Interviewer: The target is a Core-binding (CB) domain-containing protein from Archaea, with the sequence MAEEERKPFVEKCEAILDEFYDYLVDEKSLSERTANSHYQVIHIFNEFLARQTDVGDYSEVTKGIANTYFKQWYRRKVWGGPNIDRISITLKKFFLFLKEKKGIHNKKVLEE
The starting minibinder has the sequence SSSSSGRTREAREEDRRLAQEEKQEAKSMEDYEIFKSFLDELIRFYEERKGSLSEKSQKRIEKMLKDMERRAERMLKRLKAQ

Structure prediction before any mutation:
């Protein structure tokens, strides 16, 4: 898949990510520092989806993509050993936000 | 609560845990090189598409990248001091 074909998908995802940041600070009362940490994880997740998958919408993300494939890729790419617990926490918060505020449903990712 | 001083116990505990995790540093030059390589990749991807992103997204991503660059610099200084 050509990288230029993924730009509209990335643009859409980053706009949603900005809404997620505001939600974390304004509704969940997280500090900006903690919201920035979640923002960073989801920004990296968006890049992973755009470059490593053919996903066109968050509703298409499978449990395997989010919980296995992304975490394995993240561990190889992002600093001094991955914090797997933080990634899981962020992804859960994000997909709950997608359900509650954007009407984007993905029960598969939210299941234990 | 509508103010930052009225944050829940859970929110405050999450902030504290994150602050503790952020104190961790790269343990070897290999860890630093992996991080730096990925950071350079993120910067390149951002530069290729920043014109299609909103001003809000640009500001937040640039802040994130700058923060990561400062962390990379601290990692390198600490490793060289060993």
């Amino acid at each position: 898949m050509a990288e230029e074909e993924r730009k509209p998908f990335v643009e859409k995802c980053e706009a949603i990510l900005d809404e997620f940041y505001d939600y974390l600070v304004d509704e969940k009362s997280l500090s900006e520092r903690t919201a920035n940490s979640h923002y960073q994880v989801i920004h990296i997740f968006n890049e992973f989806l755009a470059r490593q998958t053919d996903v066109g919408d968050y509703s298409e993300v499978t449990k395997g993509i989010a919980n296995t494939y992304f975490k394995q890729w993240y561990r190889r790419k992002v600093w001094g050993g991955p914090n797997i617990d933080r990634i899981s926490i962020t992804l859960k918060k994000f997909f709950l936000f997608l359900k509650e505020k954007k009407g984007i449903h993905n029960k598969k990712v939210l299941e234990e | 609560s509508s103010s930052s001083s009225g944050r829940t116990r859970e929110a405050r505990e999450e902030d504290r845990r994150l602050a503790q995790e952020e104190k961790q540093e790269a343990k070897s030059m290999e860890d630093y090189e992996i991080f730096k390589s990925f950071l350079d990749e993120l910067i390149r991807f951002y530069e290729e598409r920043k014109g299609s992103l909103s001003e809000k997204s640009q500001k937040r991503i640039e802040k994130m990248l700058k923060d990561m660059e400062r962390r990379a610099e601290r990692m390198l200084k600490r490793l060289k001091a060993q």
Every structure and every outcome discussed here is computed, so better and worse refer to predicted interface scores and not to measured affinities. The first step joins two mutations, D15F+R60E. In the parent sequence, D15 on the binder's first helix hydrogen-bonds to the target's S31 and T34. R60, on the third helix, forms salt bridges with the target's D18 and D22 and packs against its Y21 and Y39. Would D15F+R60E disrupt binding to the target?

Designer: Yes, binding is predicted to be badly disrupted, and the parent sequence stays. The model no longer settles on a trustworthy pose, so there are no new contacts to read. A likely reason is charge: E60 would bring a negative side chain to the target's acidic D18 and D22. The two mutations come together, so D15F may share the blame.

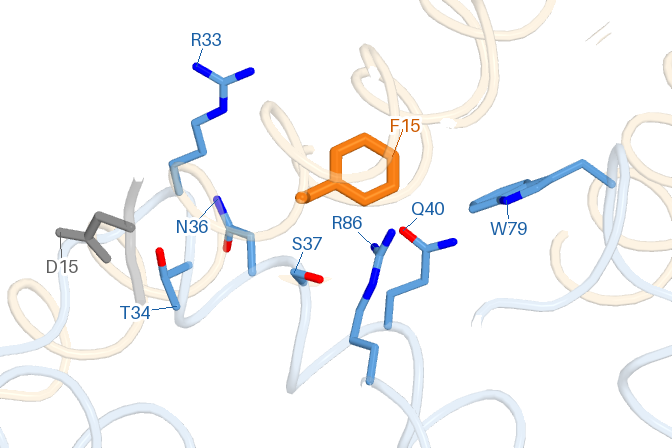
Close-up of D15F laid onto the earlier design's pose, with the old side chain in gray, the new one in orange and target residues including R33, T34, S37 and R86 in blue. These views use one predicted model apiece and draw its polar contacts as dashes; the description keeps to bonds found in a majority of the models.

Interviewer: Next is F38L alone. F38 sits on the second helix and packs against the target's I44, W73, K77 and V78. Gain, loss or no change?

Designer: No real change is predicted, so F38 remains in the parent sequence. L38 keeps only V78, but the binder's I34 now reaches V78 as well, and its L42 touches I44. Leucine is smaller than phenylalanine yet still hydrophobic, and those neighbours may make up for the lost contact.

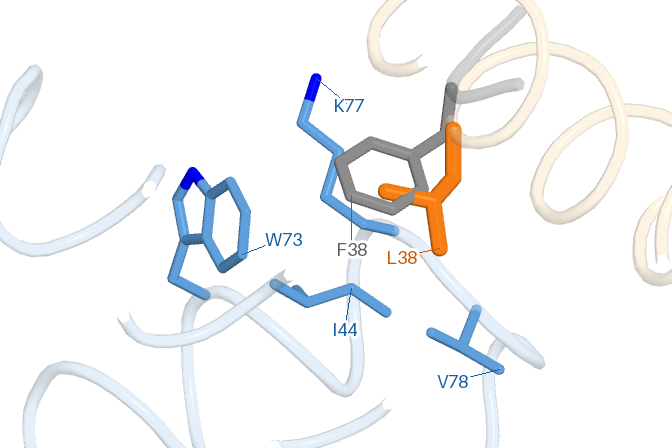
Close-up of F38L with the target's I44, W73, K77 and V78.

Interviewer: The following step is Q24R+F35Y. Q24, in the loop after the first helix, has no lasting contact with the target, while F35 on the second helix packs against the target's W79. Would the pair be a gain or a loss for binding to the target?

Designer: A gain, by prediction, and both mutations are carried forward. R24 now lies against W79, and Y35 keeps its own contact there. The longer arginine probably adds surface around that tryptophan, while tyrosine preserves the aromatic ring. The predictions don't divide the credit.

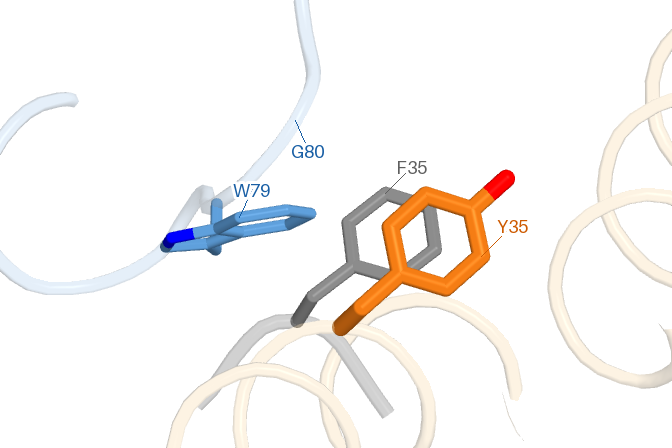
Close-up of F35Y with the target's W79 and G80.

Interviewer: With R24 and Y35 in place, the step is D31L+Y35V. Both residues are on the second helix and pack against the target's W79, and D31 also hydrogen-bonds to it. How does the pair alter the way the binder recognises the target?

Designer: Recognition is predicted to worsen greatly, so the parent sequence stands. L31 and V35 still touch W79, but the whole pose shifts. On the first helix, E14 loses its packing on the target's T34, and D15 loses its hydrogen bonds to S31 and T34. Valine is smaller than tyrosine and has no ring, which may weaken the hold on W79, though D31L could matter too.

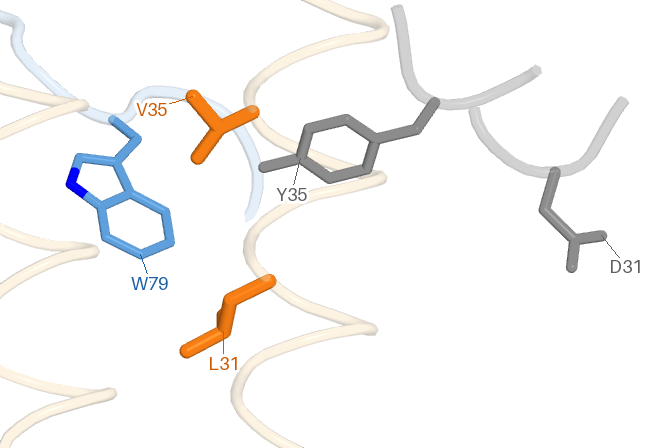
Close-up of D31L and Y35V, the old binder laid onto the new pose, with the target's W79.

Interviewer: Now D15E+M64F. D15 hydrogen-bonds to the target's S31 and T34, and M64 on the third helix packs against its Y39, Q40 and H43. Is this variant expected to keep, gain or lose binding?

Designer: It is likely to keep it, at about the same predicted level, so neither mutation is adopted. E15 holds on to S31 but not T34. F64 gives up Y39, keeps Q40 and H43, and adds I44. Both swaps conserve character, acid for acid and hydrophobic for hydrophobic, which fits the small effect.

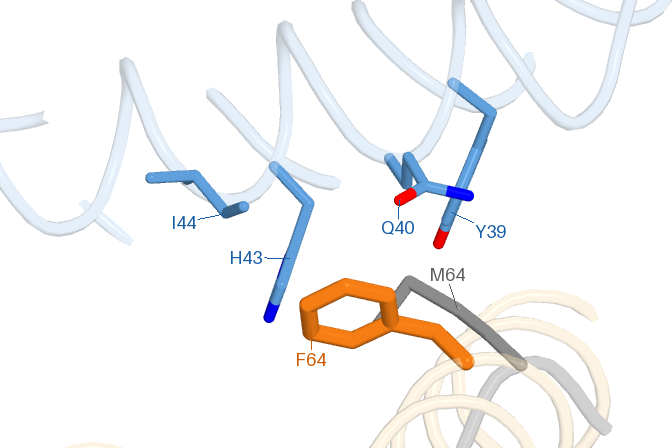
Close-up of M64F with the target's Y39, Q40, H43 and I44.

Interviewer: The step after that is E14Q+A26G. E14, on the first helix, packs against the target's T34 and hydrogen-bonds to H38. A26, in the loop, packs against W79. Would this disrupt binding to the target?

Designer: No, binding looks undisturbed in the prediction, and the parent sequence is kept. Q14 retains the hydrogen bond to H38, as a polar side chain of similar size can. G26 has no side chain to offer and loses W79, and the binder's R24 and I34 let go of that tryptophan too. The model seems to tolerate this thinning.

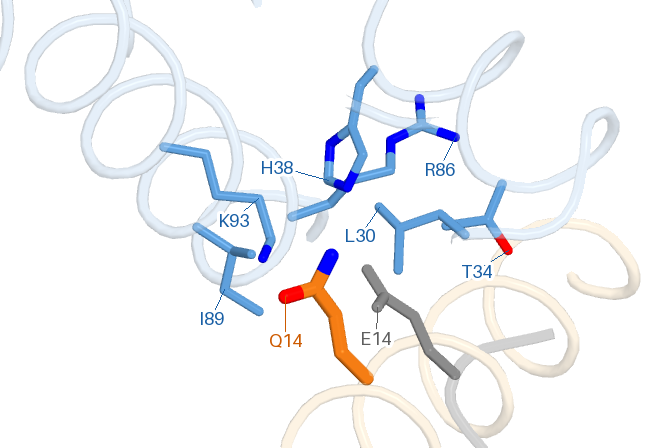
Close-up of E14Q with target residues including L30, T34, H38 and K93.

Interviewer: Then E21Q+L42E. E21, in the loop, packs against the target's R86 and forms a salt bridge with it. L42, on the second helix, only grazes H43 and E47. Gain, loss or no change?

Designer: A loss is predicted, and the parent sequence remains. Q21 is neutral, so the salt bridge goes, and it packs against the target's N83 instead. E42 gains a hydrogen bond to H43 but sits near E47, another negative charge. One lost attraction and one new repulsion would fit the result, though their shares are unknown.

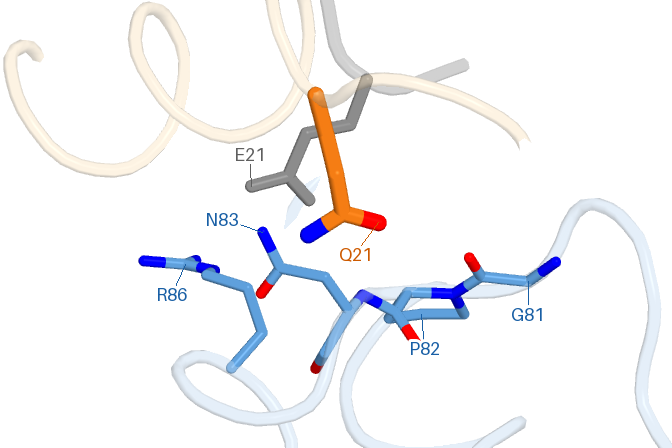
Close-up of E21Q with the target's G81, P82, N83 and R86.

Interviewer: Next comes L18I+R24Y. L18, on the first helix, packs against the target's R33, T34 and S37, and R24 packs against W79. Would that be a gain or a loss for binding to the target?

Designer: Neither one; the prediction is about level, and the parent sequence stays. I18 keeps T34 and S37 and exchanges R33 for R86, as a side chain of the same size and greasiness might. Y24 finds no lasting partner. So R24's contact with W79 looks helpful at most, not essential.

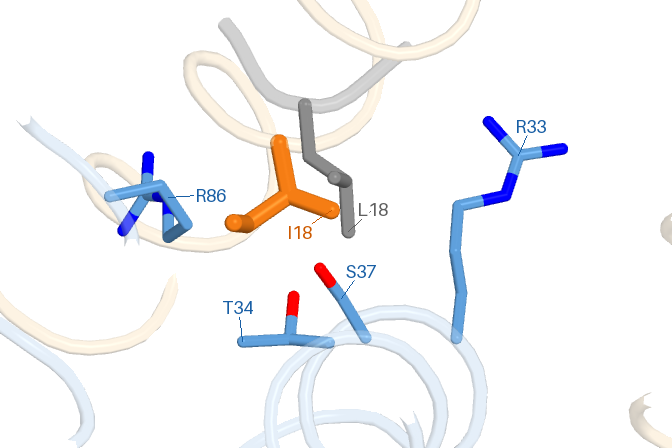
Close-up of L18I with the target's R33, T34, S37 and R86.

Interviewer: Position 18 returns in L18T+E48Q. L18 has the contacts just described. E48, on the second helix, forms a salt bridge with the target's R51 and a hydrogen bond from its backbone to K7, but lies close to the like-charged E3. How does the pair alter recognition?

Designer: Recognition is predicted to improve, and both mutations join the parent sequence. T18 still packs against R33 and now hydrogen-bonds to T34 and R86. Q48 has only light contact with E3, K7 and R51. A small polar residue suits the polar surroundings of position 18, and a neutral one at 48 avoids repulsion from E3. Which matters more is not resolved.

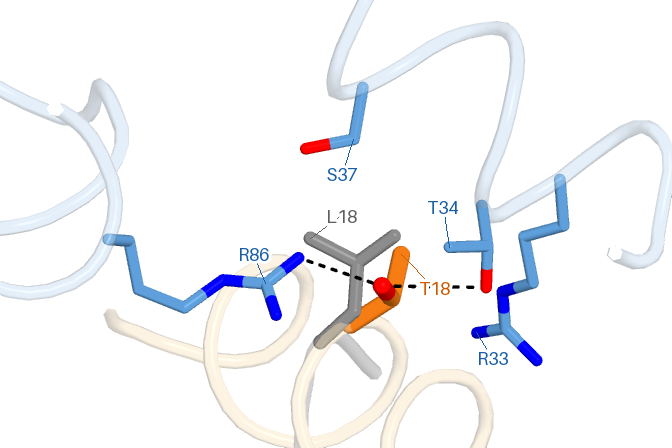
Close-up of L18T with the target's R33, T34, S37 and R86.

Interviewer: From that sequence, the step is E41Y+Q48R. E41, on the second helix, forms a salt bridge with the target's K77, and Q48 just skims E3, K7 and R51. Is the variant expected to keep, gain or lose binding?

Designer: It is likely to lose binding, and by a wide margin, so the parent sequence holds. Y41 hydrogen-bonds to the target's E47 but gives up the charge pairing with K77. R48 ends up near R51, positive beside positive. Both changes look unfavourable, and Y35 also loses its packing on W79.

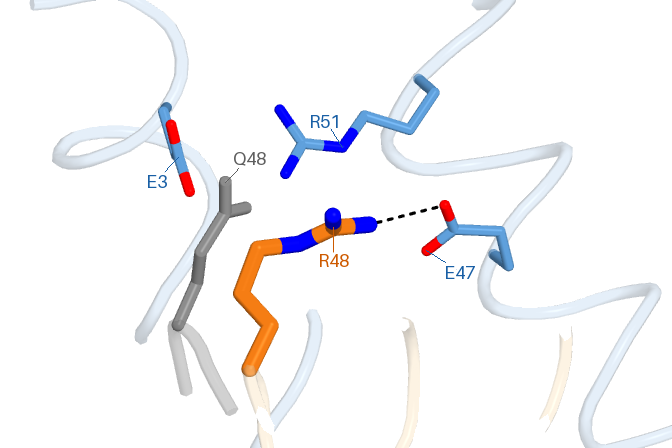
Close-up of Q48R with the target's E3, E47 and R51.

Interviewer: Now F38W+F45M. F38 packs against the target's I44, W73, K77 and V78. F45, further along the same helix, packs against E47 and R51. Would this disrupt binding to the target?

Designer: Yes, binding is predicted to be severely disrupted, and the parent sequence stays. W38 keeps I44, W73 and V78, while M45 keeps E47 but loses R51. The binder's E41 also drops its salt bridge with K77. Tryptophan's extra bulk may be hard to fit, but these contacts don't fully explain so large a fall.

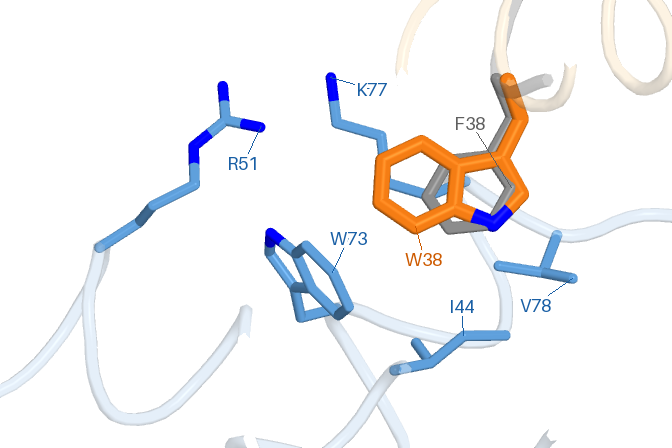
Close-up of F38W with target residues including I44, W73, K77 and V78.

Interviewer: F45E tests that second position by itself, replacing the phenylalanine that packs against the target's E47 and R51. Gain, loss or no change?

Designer: A loss is predicted, and here it belongs to this mutation alone. The parent sequence keeps F45. E45 does form a salt bridge with R51, but it also sits close to the negative E47. That repulsion, along with the lost aromatic ring, probably outweighs the new attraction.

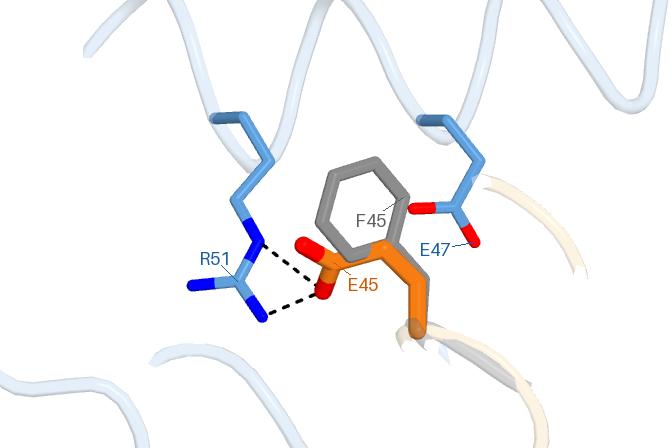
Close-up of F45E with the target's E47 and R51.

Interviewer: The next mutation is R7L, near the binder's start. R7's side chain hydrogen-bonds to the backbone of the target's S29. Would R7L be a gain or a loss for binding to the target?

Designer: Neither one, according to the prediction, so R7 stays in the parent sequence. L7 has no lasting contact, since leucine cannot replace that hydrogen bond, though the binder's A11 now packs against the target's L30. The arginine's contribution appears small.

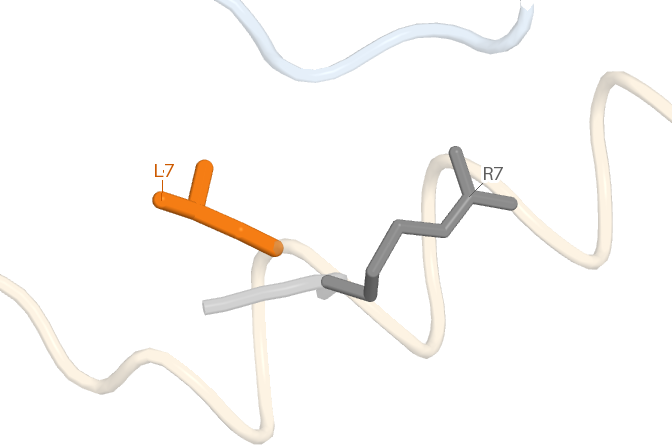
Close-up of R7L, the old binder laid onto the new pose, with no target residue near enough to be drawn.

Interviewer: M68F follows, towards the end of the third helix, where M68 makes only slight contact with the target's Q40. How does it alter recognition?

Designer: Recognition is predicted to worsen, and the parent sequence is unchanged. F68 packs more firmly against Q40, yet the binder's M64 loses Y39. The stiffer, bulkier ring may disturb its surroundings, but the contacts give no clear explanation.

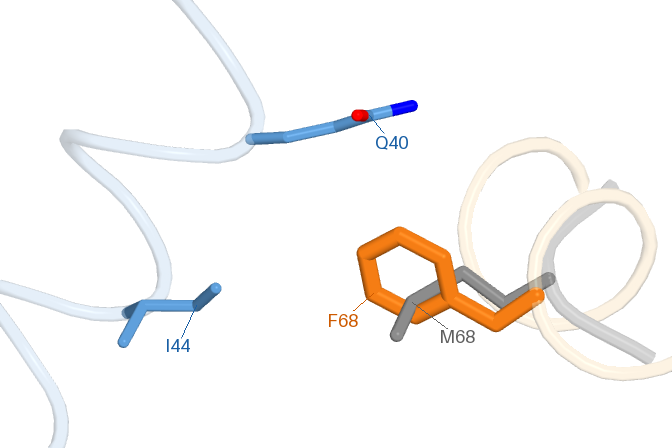
Close-up of M68F with the target's Q40 and I44.

Interviewer: Then L53Y+I61L. L53, in the loop before the third helix, packs against the target's E11 and E14. I61, on that helix, packs against H43. Is the pair expected to keep, gain or lose binding?

Designer: It is likely to lose binding, so neither mutation is kept. Y53 holds E14 and trades E11 for V10, and L61 adds Y39 to H43. Meanwhile the binder's K56 loses its packing on D18. Tyrosine is much larger than leucine and may crowd the loop, but the pair cannot be untangled.

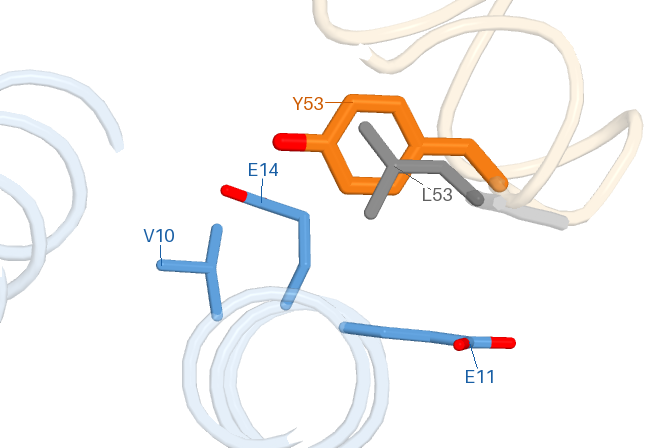
Close-up of L53Y with the target's V10, E11 and E14.

Interviewer: Positions 38 and 45 change together again in F38R+F45Y, with the old contacts still I44, W73, K77 and V78 for F38, and E47 and R51 for F45. Would this disrupt binding to the target?

Designer: Yes, binding is predicted to be disrupted, and both phenylalanines stay. R38 forms a salt bridge with E47 but loses I44 and lies against K77, which is also positive. Y45 gains hydrogen bonds to E3 and R51. The charge clash at 38 is a plausible cause, since the new contacts at 45 look favourable on paper.

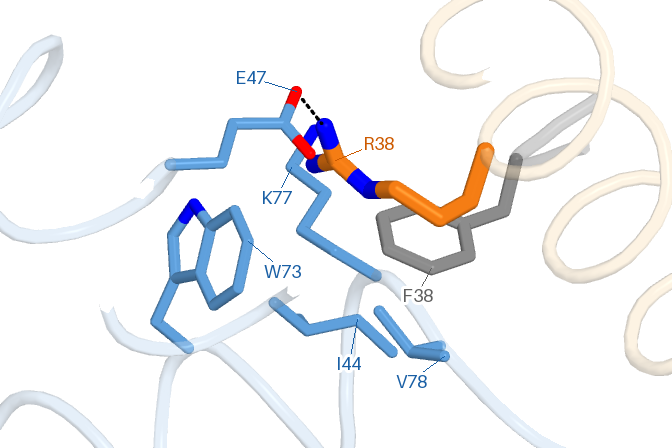
Close-up of F38R with the target's I44, E47, W73, K77 and V78.

Interviewer: K23Y is a single mutation in the loop after the first helix, where K23 has no lasting contact with the target. Gain, loss or no change?

Designer: A gain is predicted, and Y23 enters the parent sequence. It packs against the target's G80 and G81, and the binder's D15 picks up contacts with L30 and S31. Some contacts go, including E22's salt bridge with R33. An aromatic ring offers a broad surface to lay on the glycines, which probably outweighs those losses.

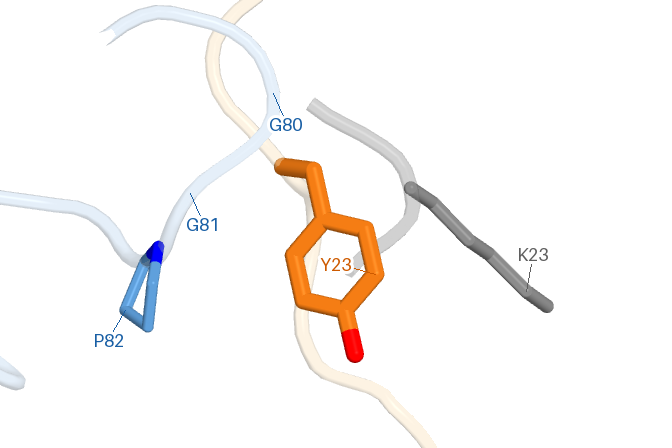
Close-up of K23Y, the old binder laid onto the new pose, with the target's G80, G81 and P82.

Interviewer: Which design is the overall best, then?

Designer: The one carrying Q24R, F35Y, L18T, E48Q and K23Y, predicted to be far better than the starting design. Its sequence is SSSSSGRTREAREEDRRTAQEEYREAKSMEDYEIYKSFLDELIRFYEQRKGSLSEKSQKRIEKMLKDMERRAERMLKRLKAQ

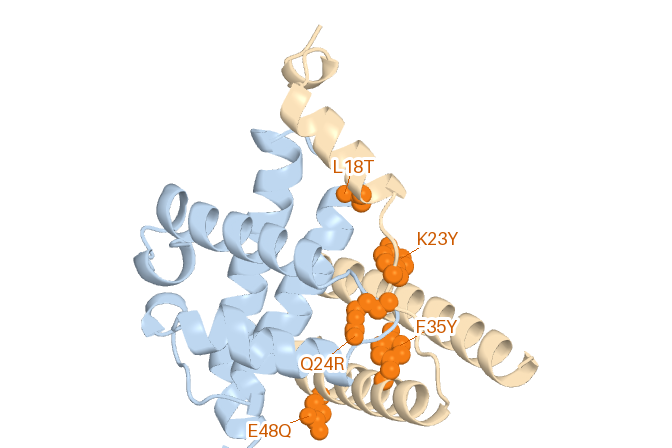
The whole final complex, with the target in pale blue, the binder in pale orange and the side chains that differ from the start as orange spheres.

Interviewer: What does this target want from a binder?

Designer: The predictions favour a hydrophobic, largely aromatic second helix. Position 35 does well with a ring against the target's W79. Position 38 accepts phenylalanine or leucine, while tryptophan and arginine appear only in pairs that lose. Position 45 favours phenylalanine, and glutamate there is harmful by itself.

Around that core, charges should be opposite. Acids at 21 and 41 face the target's R86 and K77, and R60 faces D18 and D22; each was replaced only within a losing pair, so the support is suggestive. At 48, neutral glutamine sits in a winning pair and arginine in a losing one.

On the first helix, position 15 tolerates either acid, and 18 takes a small polar threonine, though leucine and isoleucine score alike. In the loop, tyrosine at 23 is the clearest single gain, while arginine at 24 seems useful but replaceable. On the third helix, methionine at 68 is preferred to phenylalanine.

What to avoid is a charge beside its like, such as an acid near E47, or a small side chain where a ring covers W79. A new contact is no guarantee either: several losing variants gain one.